Designing a nanobody against a Dictyostelium PH domain protein

The target is the PH domain-containing protein DDB_G0287875 from Dictyostelium discoideum, and the sequence used may represent just one domain of it. The binding site lies across several strands and their adjoining loops.

Target sequence: SKGKSGWLLRKRPGRYDKLYSVSKADKYLRLYENEDTDNDPLYELSLENSIIELKQDLHLQLTLGNSERYIFTHESESEIVSWAQELQATMN

Starting nanobody (VHH): AVQLQASGGGFVQPGGSLRLSCAASGFTFSSYQMGWFRQAPGKEREFVSDIMDSGREIIYADSVKGRFTISRDNSKNTVYLQMNSLRAEDTATYYCARYEWRDDAFDIWGQGTQVTVSS

Here is the predicted structure of the unmutated complex.
Amino acid sequence: SKGKSGWLLRKRPGRYDKLYSVSKADKYLRLYENEDTDNDPLYELSLENSIIELKQDLHLQLTLGNSERYIFTHESESEIVSWAQELQATMN
Amino acid sequence: AVQLQASGGGFVQPGGSLRLSCAASGFTFSSYQMGWFRQAPGKEREFVSDIMDSGREIIYADSVKGRFTISRDNSKNTVYLQMNSLRAEDTATYYCARYEWRDDAFDIWGQGTQVTVSS
């Protein structure tokens, strides 16, 4: 896999935040405020020792090695499935 | 058993300070967003503040911004609320709670600790 970029919805209490998400071969998922990735990401999430689960309600749960959890979804079922596949492939 | 134990309440004069603590047990504390709520007699419970599992993101109710500071220590399974410049209207029972994203709701609540601000 050569990586994946695109918008994801990140679950917060009572809302979702739209974050421009970038996965690269370095095994990090980077989350940006917008598509200008020359800026620093809001989050750099190490996929090393993480667990990726696509739930029945099409929410993608990422549990990091430090036990922090991030919950993502997308309006498109095929897109969230593609993200789950990409992130799992990156970790293998 | 999953438990949240709030403490640190008391009597204080207006303008004073108190620090509340909420100790968690029975679950992976570092994976959960936590919140503080309060309820005065005869009023509905109201949101005070919440804090992300990493501590990275914090929200305050407008009524407490600039006076209260939420924090957490994941190595001690504890969330804190530092309350400064206290006013009579801050008098309430303060509750800590754990956020469960599947329910989009706070699902586990502490027993509360009483804060009374009076001259």

Every structure and binding outcome described here is computed, and none is measured. Residues are numbered sequentially along each chain, without an antibody numbering scheme. Each mutant is made from and compared with the baseline, the best design so far, which is initially the starting nanobody.

1. Binder residue I59, in CDR2, only grazes the target's R12 and R15. What does I59Y do? This mutant is predicted to bind more weakly, so the baseline stands. It cannot be placed reliably on the target, which leaves its contacts unknown. A large aromatic ring may be hard to fit beside the arginines.

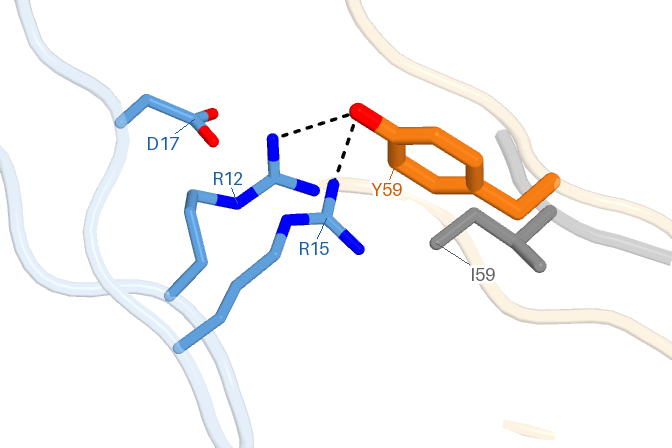
Close-up of I59Y, with the old side chain in gray, the new one in orange, and target residues R12, R15 and D17 in blue. Dashes in these pictures mark polar contacts in a single prediction; some don't hold up in repeat predictions, and the text doesn't count them.

2. What if the same isoleucine, at the fringe of target R12 and R15, becomes small and polar through I59S? The change is expected to reduce affinity and is dropped. No dependable model of the complex emerges, but serine plausibly gives up isoleucine's bulk while offering no charge to attract the arginines.

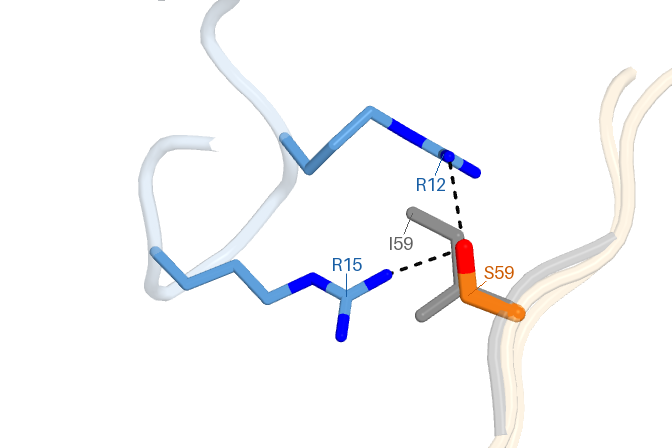
I59S near target R12 and R15, with the old binder superimposed on the new pose.

3. In CDR1, the binder's S31 hydrogen-bonds to the backbone of target S67. It also rests against target R69 and bonds to it through its own backbone. How does S31Y fare? It is predicted to diminish binding, and serine stays. The mutant's binding geometry is uncertain; a likely difficulty is that tyrosine needs too much room so close to the target's main chain.

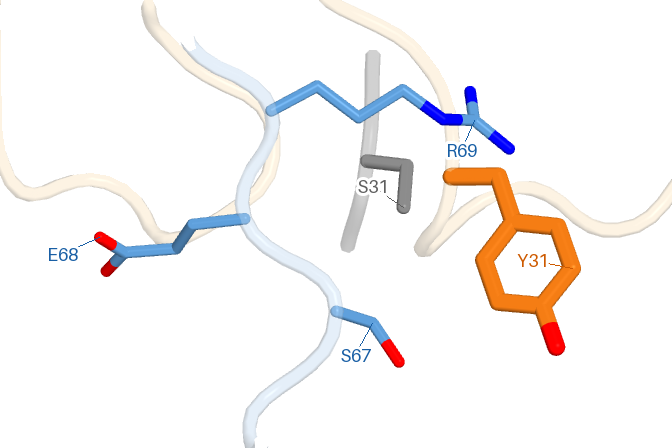
S31Y shown with target S67, E68 and R69.

4. How does the binder respond when I59, still only brushing target R12 and R15, gains a negative charge through I59D? The mutant is predicted to bind more tightly and becomes the baseline. D59 forms a salt bridge with R12, while the binder's M52 shifts its packing from target Y70 to R12. Since neither tyrosine nor serine helps here, charge complementarity is the probable reason.

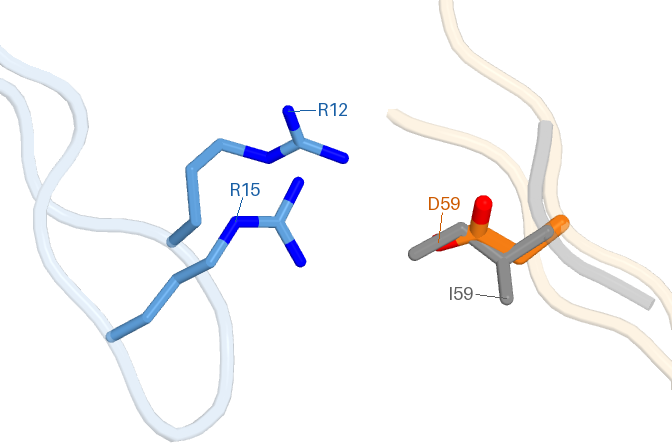
I59D shown with target R12 and R15.

5. The binder's Y99, in CDR3, lies against target P13. What follows from Y99F, which removes its hydroxyl? Affinity is expected to fall sharply, and tyrosine is retained. The mutant has no trustworthy placement, and the proline contact does not explain the loss, because phenylalanine keeps the ring. The hydroxyl may help organize the binder's loops.

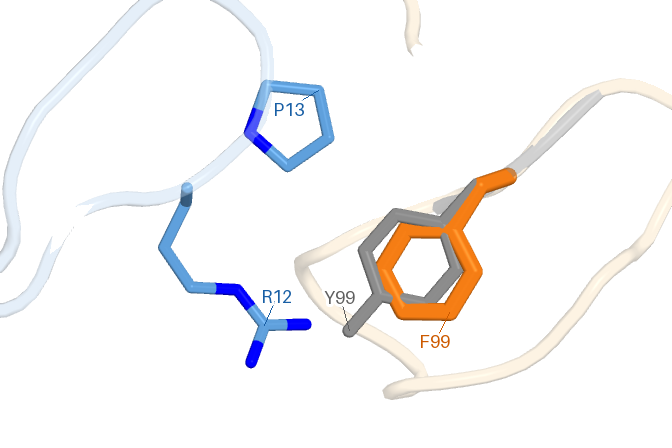
Y99F near target R12 and P13, with the old binder overlaid on the new pose.

6. S54 in the binder's CDR2 sits against target E68. What is the effect of adding a methyl group with S54T? Much weaker binding is predicted, so the change is set aside. Its new contacts cannot be read with confidence. Threonine branches next to the backbone, which could disfavor the shape this loop needs.

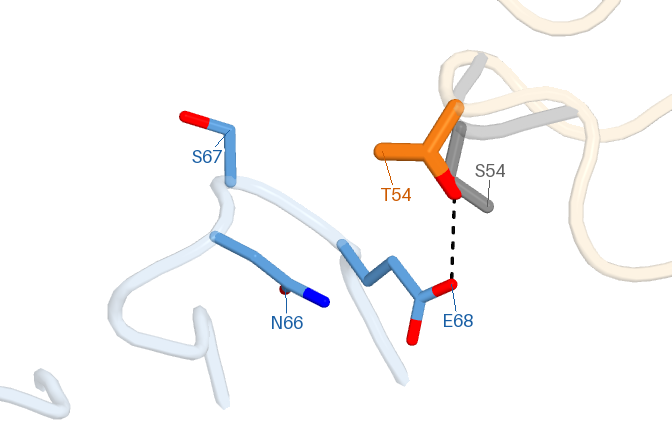
S54T near target N66, S67 and E68, with the old binder superimposed on the new pose.

7. The binder's Q33, in CDR1, touches target P13. How does Q33M compare? It is predicted to diminish binding greatly, and the baseline keeps glutamine. No reliable bound arrangement is found. Methionine is similar in length but lacks the amide, suggesting that this position needs a group able to form good hydrogen bonds.

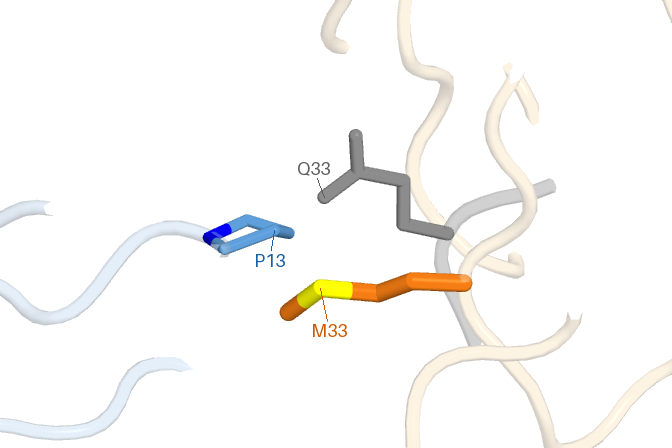
Q33M shown with target P13.

8. M52 in the binder's CDR2 now leans on target R12. What happens with M52D? This change is expected to enhance affinity substantially and joins I59D in the baseline. D52 packs against target R10 and R12, forms a salt bridge with R10 and hydrogen-bonds to target Y43. Its neighbors adjust too: binder Q33 gains hydrogen bonds to R12 and the backbone of target K11, and binder D50 pairs with R12, while binder E57 loses its salt bridges to R10 and R12. A short acidic side chain apparently suits this basic patch, supporting a polar network that methionine cannot.

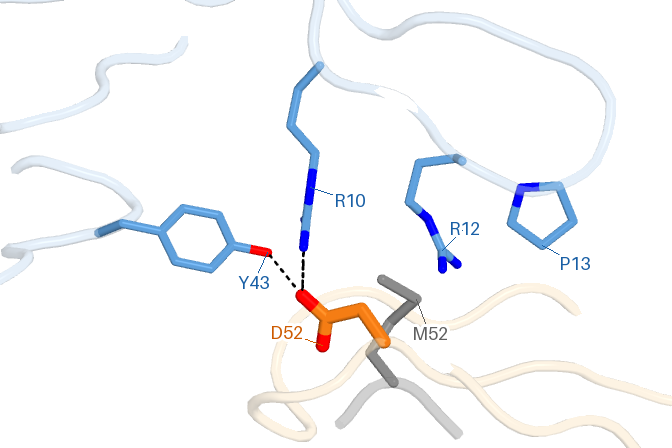
M52D shown with target R10, R12, P13 and Y43.

9. Binder S31 contacts target S67 and R69, while binder D52 engages target R10, R12 and Y43. What comes of making both hydrophobic with S31L and D52F? The mutant is predicted to bind far more weakly, and neither change is kept. Its position on the target is unresolved. Phenylalanine cannot reproduce the aspartate's salt bridge, and leucine may crowd the target backbone, but the two effects cannot be separated.

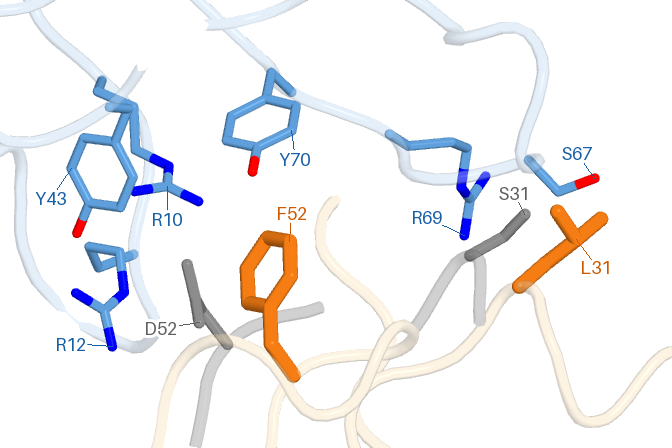
S31L and D52F shown with target R10, R12, Y43, S67, R69 and Y70.

10. In CDR1, binder S30 hydrogen-bonds to the backbone of target N66. In CDR2, binder D53 touches target E68 and bonds to the backbone of target R69. Where do S30T and D53A together lead? Predicted binding is about the same, and the baseline is unchanged. T30 lies against target S67 and E68, and A53 still touches E68, but neither keeps the old hydrogen bond. Binder S31 also loses its backbone bond to R69, while binder E57 exchanges packing on target Y43 for a salt bridge with target R15. The new contacts and the removal of an acid near E68 may offset the losses.

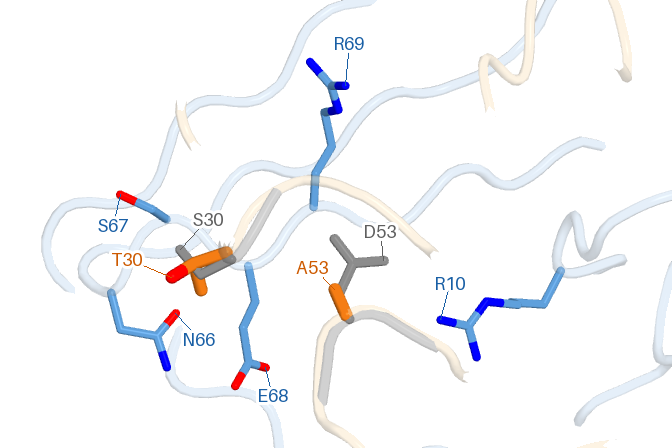
S30T and D53A shown with target R10, N66, S67, E68 and R69.

11. Binder D53 still meets target E68 and R69. Further along CDR2, binder E57 packs against target R12 and Y43, bonds to R12 through its backbone, and sits near the like-charged target D17. What do D53S and E57D do together? They are predicted to boost binding, and both enter the baseline. S53 preserves the E68 contact and the hydrogen bond to the R69 backbone. D57 leaves Y43 but keeps its R12 contacts and adds salt bridges with R12 and target R15, although D17 remains close. In CDR1, binder S30 and S31 gain contacts with target S67 while losing hydrogen bonds to target N66 and R69, respectively. Better charge matching is a reasonable explanation, though neither change can be credited alone.

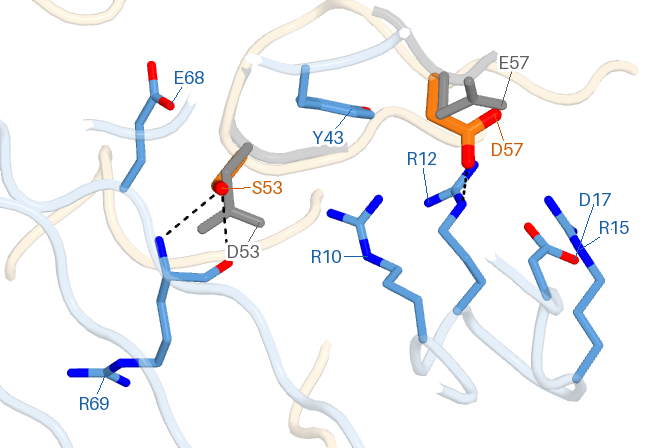
D53S and E57D shown with target R10, R12, R15, D17, Y43, E68 and R69.

12. Binder Q33 now hydrogen-bonds to target R12 and the backbone of target K11. What does Q33Y bring? Affinity is expected to stay roughly level, so glutamine remains. Y33 hydrogen-bonds to target R10 and packs against target R12 and P13. Among the surrounding shifts, binder D57 gains bonds to target R10 and Y43, while CDR1 loses some contact with target S67. Tyrosine's polar tip may let it substitute where methionine does not, although the two are tested on different baselines.

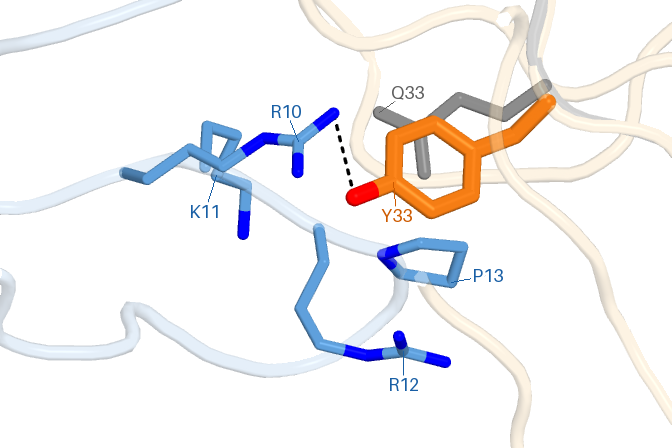
Q33Y shown with target R10, K11, R12 and P13.

13. In CDR3, binder D104 packs against target K11, forms a salt bridge with it, and hydrogen-bonds to the backbone of target G14. How does lengthening it with D104E turn out? The change is expected to reduce affinity severely and is discarded. The modelled complex is too uncertain to assign new contacts. Because the charge is preserved, geometry is the likely cause: glutamate may reach too far to satisfy K11 and G14 together.

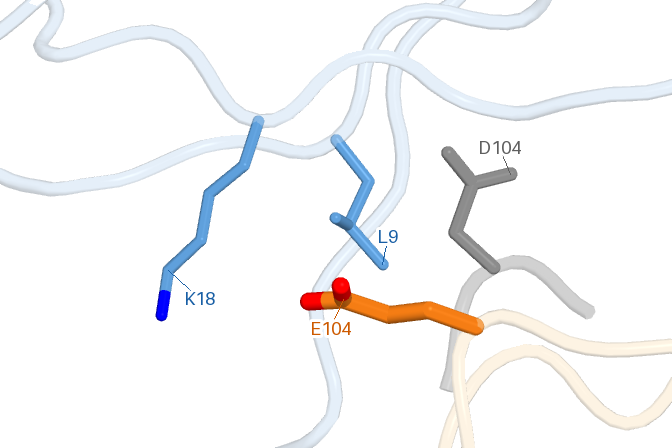
D104E with target L9 and K18, the old binder being overlaid on the new pose.

14. Binder R56, in CDR2, rests on target Y43 and hydrogen-bonds to the backbone of target L42. What results from R56I? The mutant is predicted to bind about as tightly, and the baseline keeps arginine. I56 retains the Y43 contact without the hydrogen bond. Other contacts shift, with binder S30 regaining its bond to target N66 and binder W101 losing a bond to target Q61. Packing may matter more than charge at position 56.

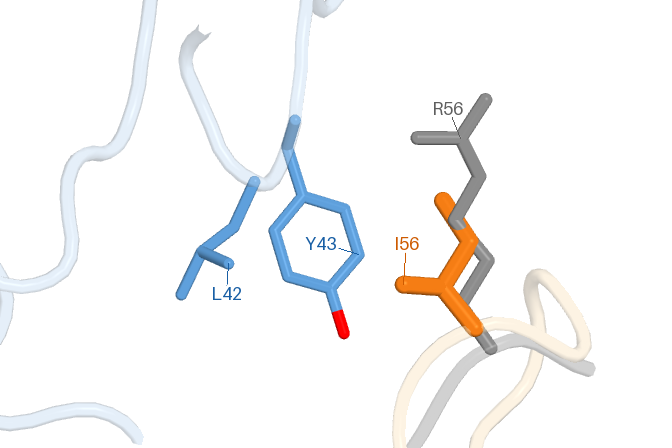
R56I shown with target L42 and Y43.

The best design overall is mutant 11, which carries M52D, D53S, E57D and I59D, all in CDR2. It is predicted to bind far more tightly than the starting nanobody, and its interface is modelled with confidence.

Final sequence: AVQLQASGGGFVQPGGSLRLSCAASGFTFSSYQMGWFRQAPGKEREFVSDIDSSGRDIDYADSVKGRFTISRDNSKNTVYLQMNSLRAEDTATYYCARYEWRDDAFDIWGQGTQVTVSS

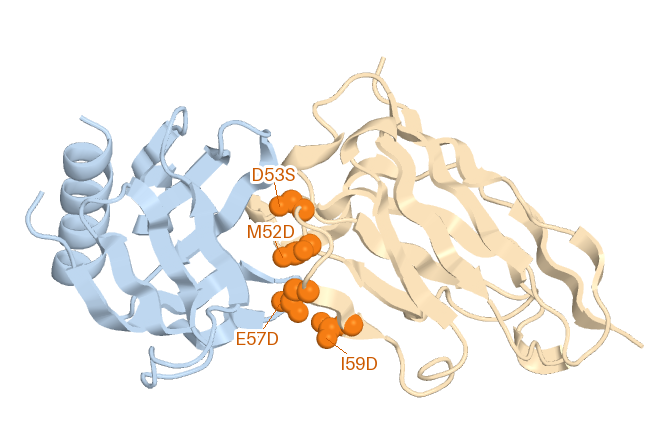
The whole final complex, with the target in pale blue, the binder in pale orange, and side chains that differ from the start as orange spheres.

Against this target, the predictions chiefly favor short acidic side chains facing its R10, R12 and R15. Binder aspartates at 52, 57 and 59 supply these, alongside D50. Next to the target's acidic E68, the favored design has a neutral serine at binder position 53 that can still bond to the target backbone.

Elsewhere in the binder, the predictions favor keeping serine at 31 and 54, a hydrogen-bonding glutamine or tyrosine at 33, tyrosine at 99 against target R12 and P13, and aspartate at 104 for target K11 and G14. Binder W101 covers target K55, H59 and I71, and binder F106 touches P13, though no mutant tests either. Position 56 accepts arginine or isoleucine. The predictions argue against bulk at 31 and against uncharged side chains at 52 or 59. They also warn against assuming that a similar side chain is a safe one: Q33M, S54T, Y99F and D104E are each expected to reduce affinity greatly.